# Side-chain requirements of a minibinder against a PIN family toxin

The target is a putative toxin component of a toxin-antitoxin system, a member of the PIN family from Candidatus Uhrbacteria. The sequence used here may represent one domain of the protein.

Target sequence: MAQPPRVILDTSVIIAGLISPHGGSAKVIQACCRGTLLCAVSDSTGDEISRNIDKVGGGVLPGYRALLSSGLGVVNPTSSAVDSFTSFTDPDDAHLLAACDEWEADYLVSLNRKHLLGNERAQSSVRARIITPKKLIEGLGL

Starting minibinder, 79 residues: QTLFAFLVSGLSTKEKIKLIDILYPIYEGLKDILSTFKKEGVDDKELIDDVEIAAMTVKIMIIELEDQAADDNPDYWYQ

In silico complex, binder last:
Amino acid sequence: MAQPPRVILDTSVIIAGLISPHGGSAKVIQACCRGTLLCAVSDSTGDEISRNIDKVGGGVLPGYRALLSSGLGVVNPTSSAVDSFTSFTDPDDAHLLAACDEWEADYLVSLNRKHLLGNERAQSSVRARIITPKKLIEGLGL
Amino acid sequence: QTLFAFLVSGLSTKEKIKLIDILYPIYEGLKDILSTFKKEGVDDKELIDDVEIAAMTVKIMIIELEDQAADDNPDYWYQ
């Protein structure tokens, strides 16, 4: 049997999908839960959600914990690996490229127009396709 | 669904992108305030928390706009 596509999710996709259940980000998360996508986040994404989003509420932290329980992977690239990607994107997003490289992701699902989706240097630095949630869903027939 | 997401749902993709471009510098400015607090040794926890909450509120607005814009136009990042 073919393996599911390997997908790294950025922080915004996780948050969007948890607070807005009918959009493309939510459909990607639902595909992660069904196992039609094999999904992971970087440890920096997990830290950001655990530390910062709890202050605003909205049920995001319980939802994220449920995703972890359902099999969402966590990739922990070394600081030197992350540093090697800081020349290709904003320093705050380099961990995503490092995670894609270490985990051999097929896709990086993102909403970040400036630093990722529209950034040809970032795209050239990894084998993963940097893509929006809805375009991934449509492209894969999900 | 947040009230903000409801209120902006009728805006065009271009209008949503304009709002993102307005909000993103505000978010970055709030993060710069937090960085300055750290450099200057500010340890007022209530002040730090208030600024962190403000930054995250603006970030969630940006995320909601991005998610809607990307759904409206899968290639919205070309805009």
């Amino acid at each position: 049997m073919a393996q599911p596509p390997r997908v790294i999710l950025d922080t915004s996709v996780i948050i969007a999908g948890l607070i807005s259940p009918h959009g493309g980000s939510a459909k990607v998360i639902q595909a992660c839960c069904r196992g039609t996508l094999l999904c992971a986040v970087s440890d920096s994404t997990g830290d950001e959600i655990s530390r910062n989003i709890d202050k605003v509420g909205g049920g995001v932290l319980p939802g994220y914990r449920a995703l972890l329980s359902s099999g969402l992977g966590v990739v922990n690239p070394t600081s030197s690996a992350v540093d090697s990607f800081t020349s290709f994107t904003d320093p705050d997003d380099a961990h995503l490229l490092a995670a894609c490289d270490e985990w051999e992701a097929d896709y990086l699902v993102s909403l970040n127009r400036k630093h990722l989706l529209g950034n040809e240097r970032a795209q050239s630095s990894v084998r993963a396709r940097i893509i929006t949630p809805k375009k991934l869903i449509e492209g894969l027939g999900l | 669904q947040t009230l903000f997401a409801f209120l902006v749902s009728g805006l065009s993709t271009k209008e949503k992108i304009k709002l993102i471009d307005i909000l993103y510098p505000i978010y970055e400015g709030l993060k710069d305030i937090l960085s300055t607090f750290k450099k200057e040794g500010v340890d007022d926890k209530e002040l730090i928390d208030d600024v962190e909450i403000a930054a995250m509120t603006v970030k969630i607005m940006i995320i909601e706009l991005e998610d809607q814009a990307a759904d409206d136009n899968p290639d919205y990042w070309y805009q």

The site spans helices and loops of the target. A largely nonpolar helical face, formed by S12, I15, A16 and I19, leads into a turn at G23, G24 and S25. The target also presents the segment from N52 to V56, a loop carrying L111, R113 and L117, and the lysines K134 and K135. The starting binder meets this surface mainly through helix 3 and its C-terminal loop, with further contacts from helix 2.

All structures and outcomes described here are computed predictions, and none has been tested in the laboratory. Each round alters the running best and is judged against it.

## 1. E66->F

The substitution E66->F, in binder helix 3, is far inferior by the score. The glutamate rests against target L111, whereas the phenylalanine variant cannot be placed reliably on the target, so its contacts are unknown. A rigid ring may be too bulky for a space that accepts a flexible chain. The starting design remains the running best.

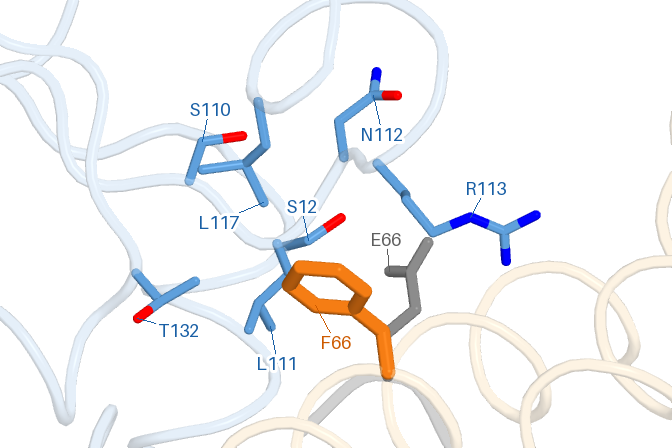
E66->F, with the variant overlaid on the earlier design's pose, showing the old side chain in gray, the new one in orange and target residues, including L111, N112 and R113, in blue. Each close-up shows one of several predicted models, with close polar atoms joined by dashes; the text follows the consensus of the predictions, so the two can differ.

## 2. Y24->N and Y78->E

Together, Y24->N in binder helix 2 and Y78->E in the terminal loop are predicted to boost binding. Y24 lies against target H115, a contact the smaller asparagine gives up, and position 78 has no lasting partner before or after. The contacts therefore do not explain the gain, and neither substitution can be credited alone. Both are carried forward.

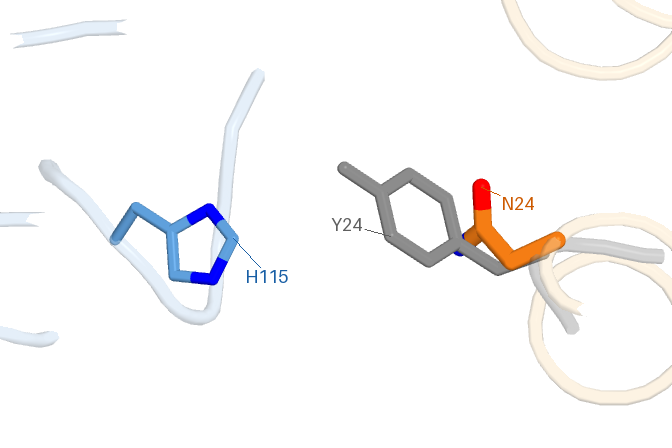
Y24->N beside target H115.

## 3. D67->E

Lengthening an acidic side chain in helix 3 with D67->E leaves the score about level. The aspartate touches target A16 and hydrogen bonds to target S25. Glutamate keeps these interactions, settles against S25 and also bonds to its backbone. The extra contact may be offset by the cost of ordering a more flexible chain. The running best keeps D67.

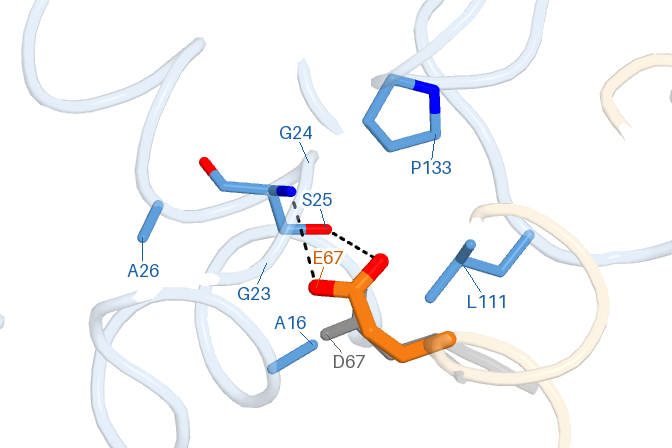
D67->E near target A16, G24 and S25.

## 4. I60->N and Y76->H

Combining I60->N in helix 3 with Y76->H in the terminal loop is predicted to diminish binding greatly. Position 60 exchanges nonpolar contact with target V56 for a hydrogen bond to target N52. Binder Y76 bonds to the backbone of target L111 and lies against R113 and L117, but the shorter histidine holds no stable contact.

Elsewhere, binder D21 loses its salt bridge to target R113, and binder A70 and W77 part from target T132 and L117, respectively. This suggests a loosening around the terminal loop, although the effects of the two substitutions cannot be separated. Neither is kept.

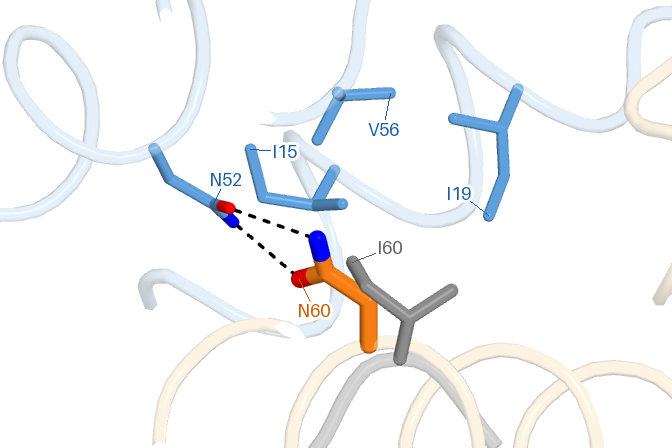
I60->N among target I15, I19, N52 and V56.

## 5. W77->M

With W77->M in the terminal loop, the design is inferior by the score. The broad indole of tryptophan covers target R113, L117 and G118, while methionine reaches only L117. The salt bridge from binder D21 to target R113 also disappears. Aromatic rings pair well with arginine, so the tryptophan may help hold R113 in position for that bridge. W77 stays.

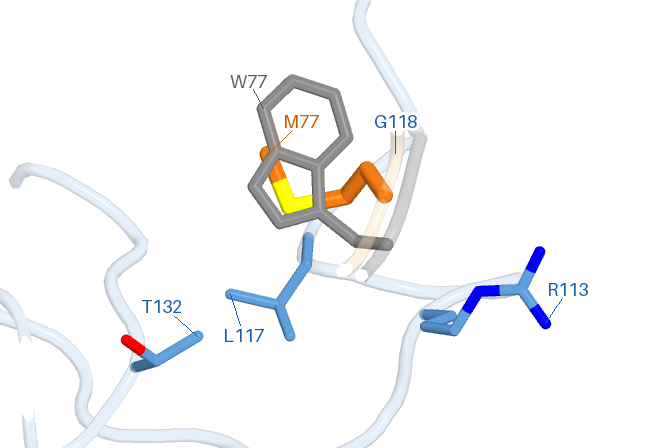
W77->M with target R113, L117, G118 and T132.

## 6. D67->S and W77->Y

The pair D67->S and W77->Y makes little difference to predicted binding. In helix 3, serine loses the hydrogen bond to target S25 and only grazes A16, S25 and L111, while binder I60 separates from target V56. In the loop, tyrosine gives up target G118 but retains R113 and L117 and adds a hydrogen bond to K135.

Set beside methionine, this suggests that an aromatic face against the arginine is what matters at position 77, though the paired substitutions could mask each other. The running best is unchanged.

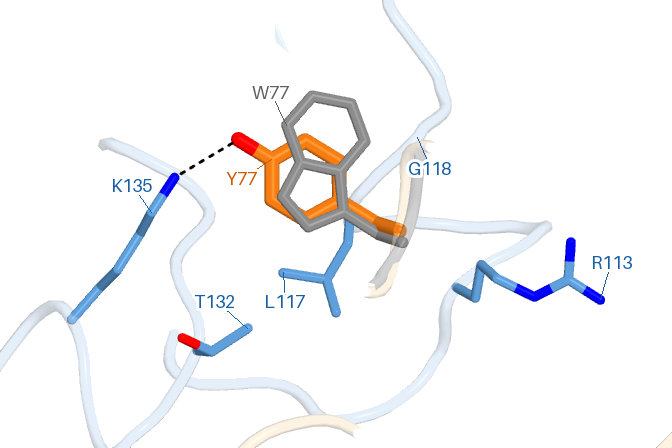
W77->Y near target R113, L117 and K135.

## 7. M56->Q

M56->Q, in helix 3, is superior by the score. Methionine leans on target N52 and V56 without forming hydrogen bonds. Glutamine keeps those contacts, extends them to target I53 and K55, and hydrogen bonds to the target backbone at R51, D54, K55 and V56, as well as to the D54 side chain. Binder I60 loses contact with target V56.

Loops often expose backbone groups that lack partners, and an amide can both donate and accept hydrogen bonds. The gain probably comes from supplying this chemistry in a side chain of similar length. Q56 joins the running best.

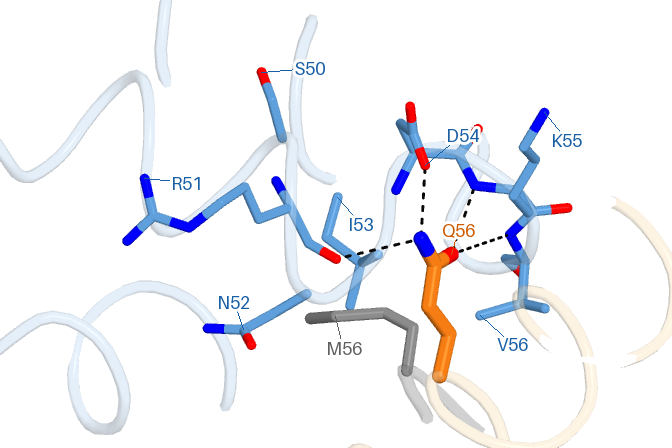
M56->Q beside the target segment from S50 to V56.

## 8. K59->Y

Placing a ring in helix 3 through K59->Y has no clear effect on the score. Lysine contacts only target N52, whereas tyrosine also reaches target I15 and I53. At the same time, binder I60 shifts from target I19 to V56, so the nonpolar packing may be rearranged more than improved. K59 is retained.

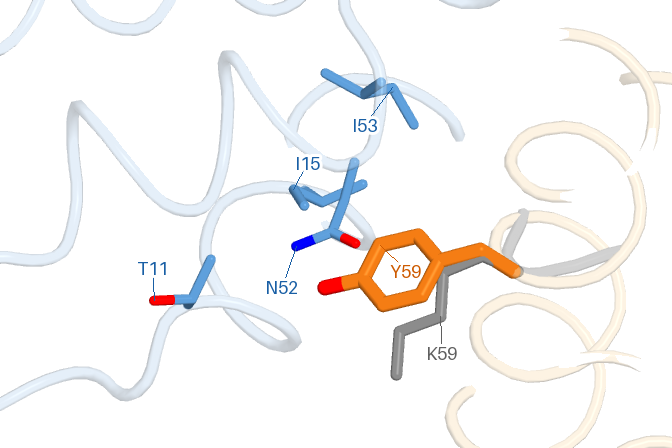
K59->Y with target T11, I15, N52 and I53.

## 9. I53->S

Predicted binding is about the same after I53->S in binder helix 3. The isoleucine sits against target K55 and V56, which the small serine scarcely reaches, and binder I60 again moves from target I19 to V56. The isoleucine's contacts thus appear to contribute little. The substitution is not adopted.

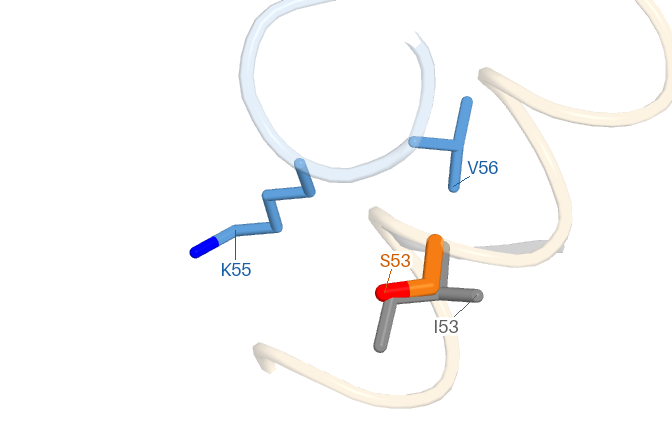
Binder I53->S next to target K55 and V56.

## 10. I63->W

The enlargement I63->W, in helix 3, is predicted to diminish binding sharply. Isoleucine fits against target S12, I15 and A16, while tryptophan leaves A16 and reaches T11. Farther along the helix, binder I60 gains target V56, but binder D49 loses its salt bridge to target K55, and binder E52 and I53 no longer lie against that lysine.

A likely reading is that the target's helical face has little room for an indole, which displaces helix 3 enough to disturb distant contacts. I63 stays.

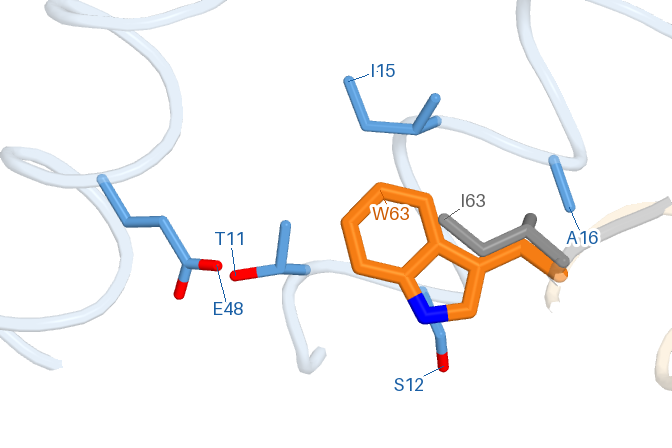
I63->W against target T11, S12, I15 and A16.

## 11. E66->Q and D67->E

The neighboring helix 3 substitutions E66->Q and D67->E score on a par with the running best. Glutamine touches target L111 as glutamate does, which suggests that position 66 depends more on shape than on charge. E67 preserves the aspartate's interactions with target A16 and S25, adding closer contact with S25 and a hydrogen bond to the G24 backbone. Neither change is carried forward.

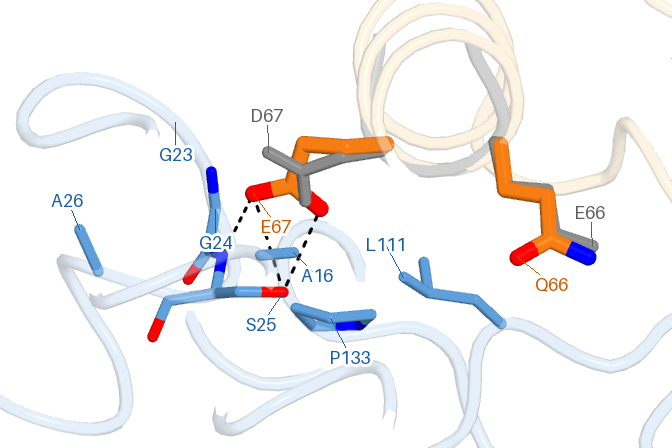
E66->Q and D67->E with target A16, G24, S25 and L111.

## 12. K59->Y and D67->E

When K59->Y and D67->E are made together, predicted binding hardly moves. Tyrosine again adds target I15 and I53 to the N52 contact, glutamate reaches the backbone of target G24, and binder I60 trades target I19 for V56. Two substitutions that are neutral separately show no benefit in combination, and the running best stands.

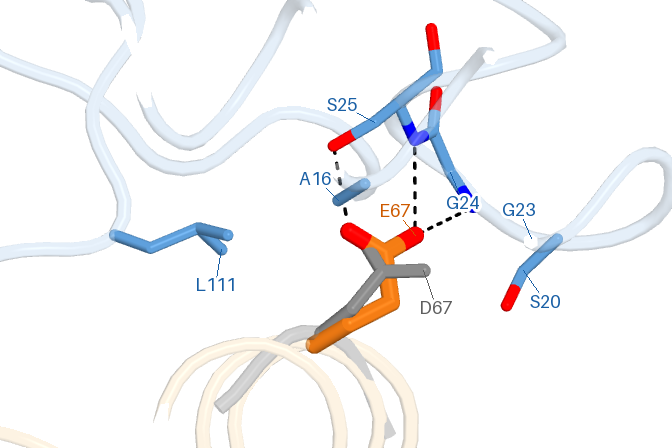
D67->E among target A16, S20, G24 and S25.

## 13. D67->G

Removing a side chain altogether with D67->G gives a comparable score. The aspartate's contact with target A16 and its hydrogen bonds to S25 vanish, leaving glycine in only faint contact with target L111. Binder D71 also stops resting against target K134. Since glycine usually disfavors a helix as well, this tolerance suggests that the bonds at position 67 bring little net benefit, perhaps because they replace bonds to water. The running best keeps D67.

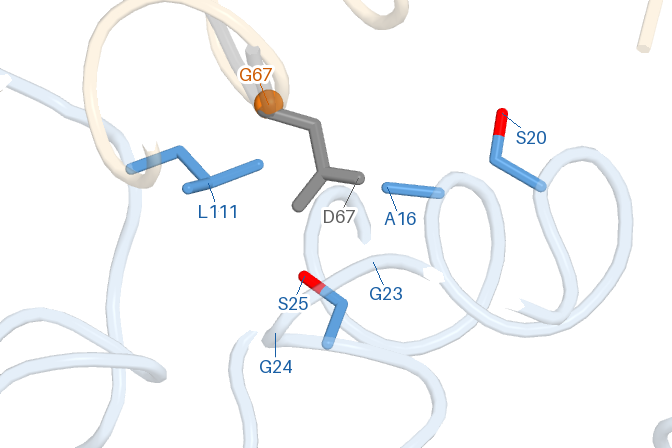
D67->G near target A16, S25 and L111.

## 14. D71->E and W77->Q

A design bearing D71->E at the end of helix 3 and W77->Q in the loop is far inferior by the score. E71 keeps the hydrogen bond to the backbone of target G24 but loses the aspartate's interactions with G23 and K134. Q77, like methionine earlier, retains target L117 while releasing R113 and G118. Binder D75 loses its salt bridge to target K135, and binder I60 and Y76 leave target I19 and T132, respectively.

The result agrees with a need for an aromatic residue at position 77, but D71->E may share responsibility. Both are discarded.

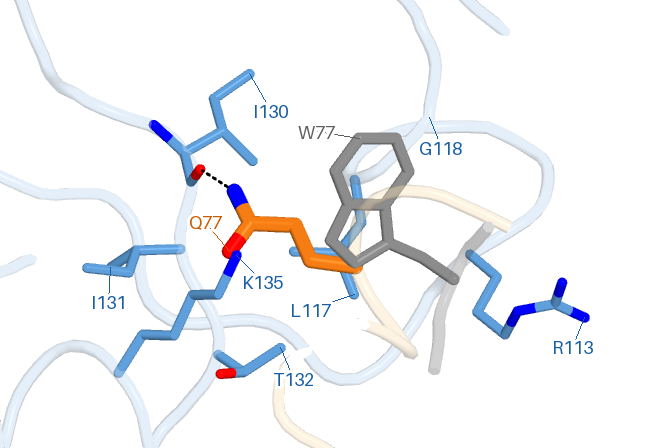
W77->Q with target R113, L117, G118 and K135.

## 15. E66->F

Repeated on a binder that now carries N24, Q56 and E78, E66->F is again predicted to diminish binding severely. Glutamate still contacts target L111, and the variant once more has no dependable bound arrangement. Because glutamine is tolerated here, ring bulk is a more plausible cause than loss of charge. E66 remains.

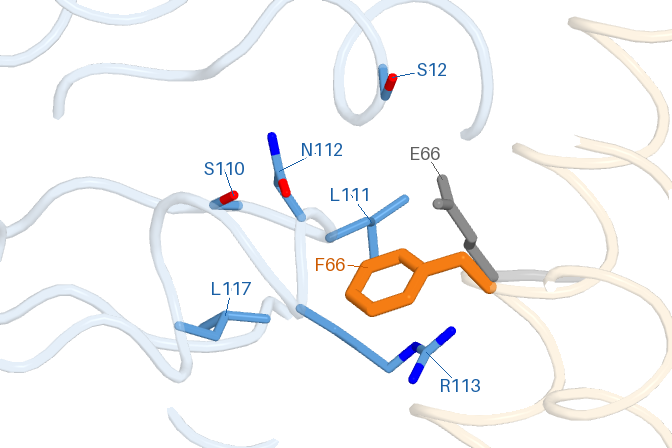
E66->F, with the variant overlaid on the earlier design's pose, near target S12, L111, N112 and R113.

## 16. K59->Y and E66->Q

Pairing K59->Y with E66->Q in helix 3 is neither clearly superior nor inferior by the score. Y59 spreads from target N52 onto I15 and I53, Q66 maintains the contact with target L111, and binder I60 switches from target I19 to V56. That switch accompanies every Y59 variant and may offset the ring's added contact. Neither substitution is kept.

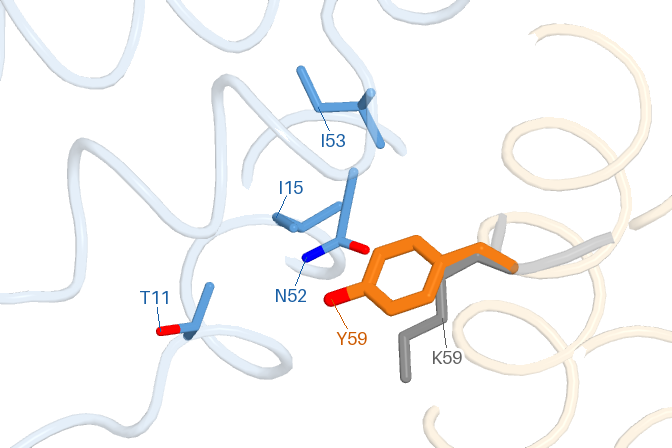
K59->Y beside target I15, N52 and I53.

## The final design and the target's preferences

The best design overall carries Y24->N, M56->Q and Y78->E. It is far superior to the start by the score, and its interface is predicted with confidence.

Final sequence: QTLFAFLVSGLSTKEKIKLIDILNPIYEGLKDILSTFKKEGVDDKELIDDVEIAAQTVKIMIIELEDQAADDNPDYWEQ

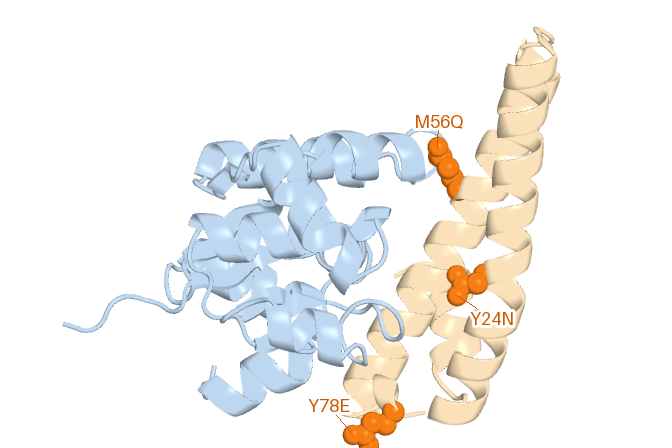
The whole final complex, with the target in pale blue, the binder in pale orange and the side chains from Y24->N, M56->Q and Y78->E as orange spheres.

Along binder helix 3, the predictions favor glutamine at position 56, where its amide meets the target backbone between R51 and V56. They prefer a compact nonpolar residue at position 63, against target S12, I15 and A16, and a flexible glutamate or glutamine at position 66, beside target L111. Large aromatic rings are best avoided at both 63 and 66.

In the terminal loop, the predictions favor an aromatic residue at position 77 that covers target R113 and L117, with tyrosine an apparent alternative to tryptophan. Binder I60, D71 and Y76 are prudent to retain, although the evidence comes only from paired substitutions. N24 and E78 are likewise supported only as a pair, for reasons the contacts do not reveal.

Binder positions 53, 59 and 67 are permissive among the residues tried, since adding or removing contacts there scarcely changes predicted binding. The favored binder offers hydrogen bonds to the target's exposed loop backbone, modestly sized side chains where helix meets helix, and aromatic surface around target R113.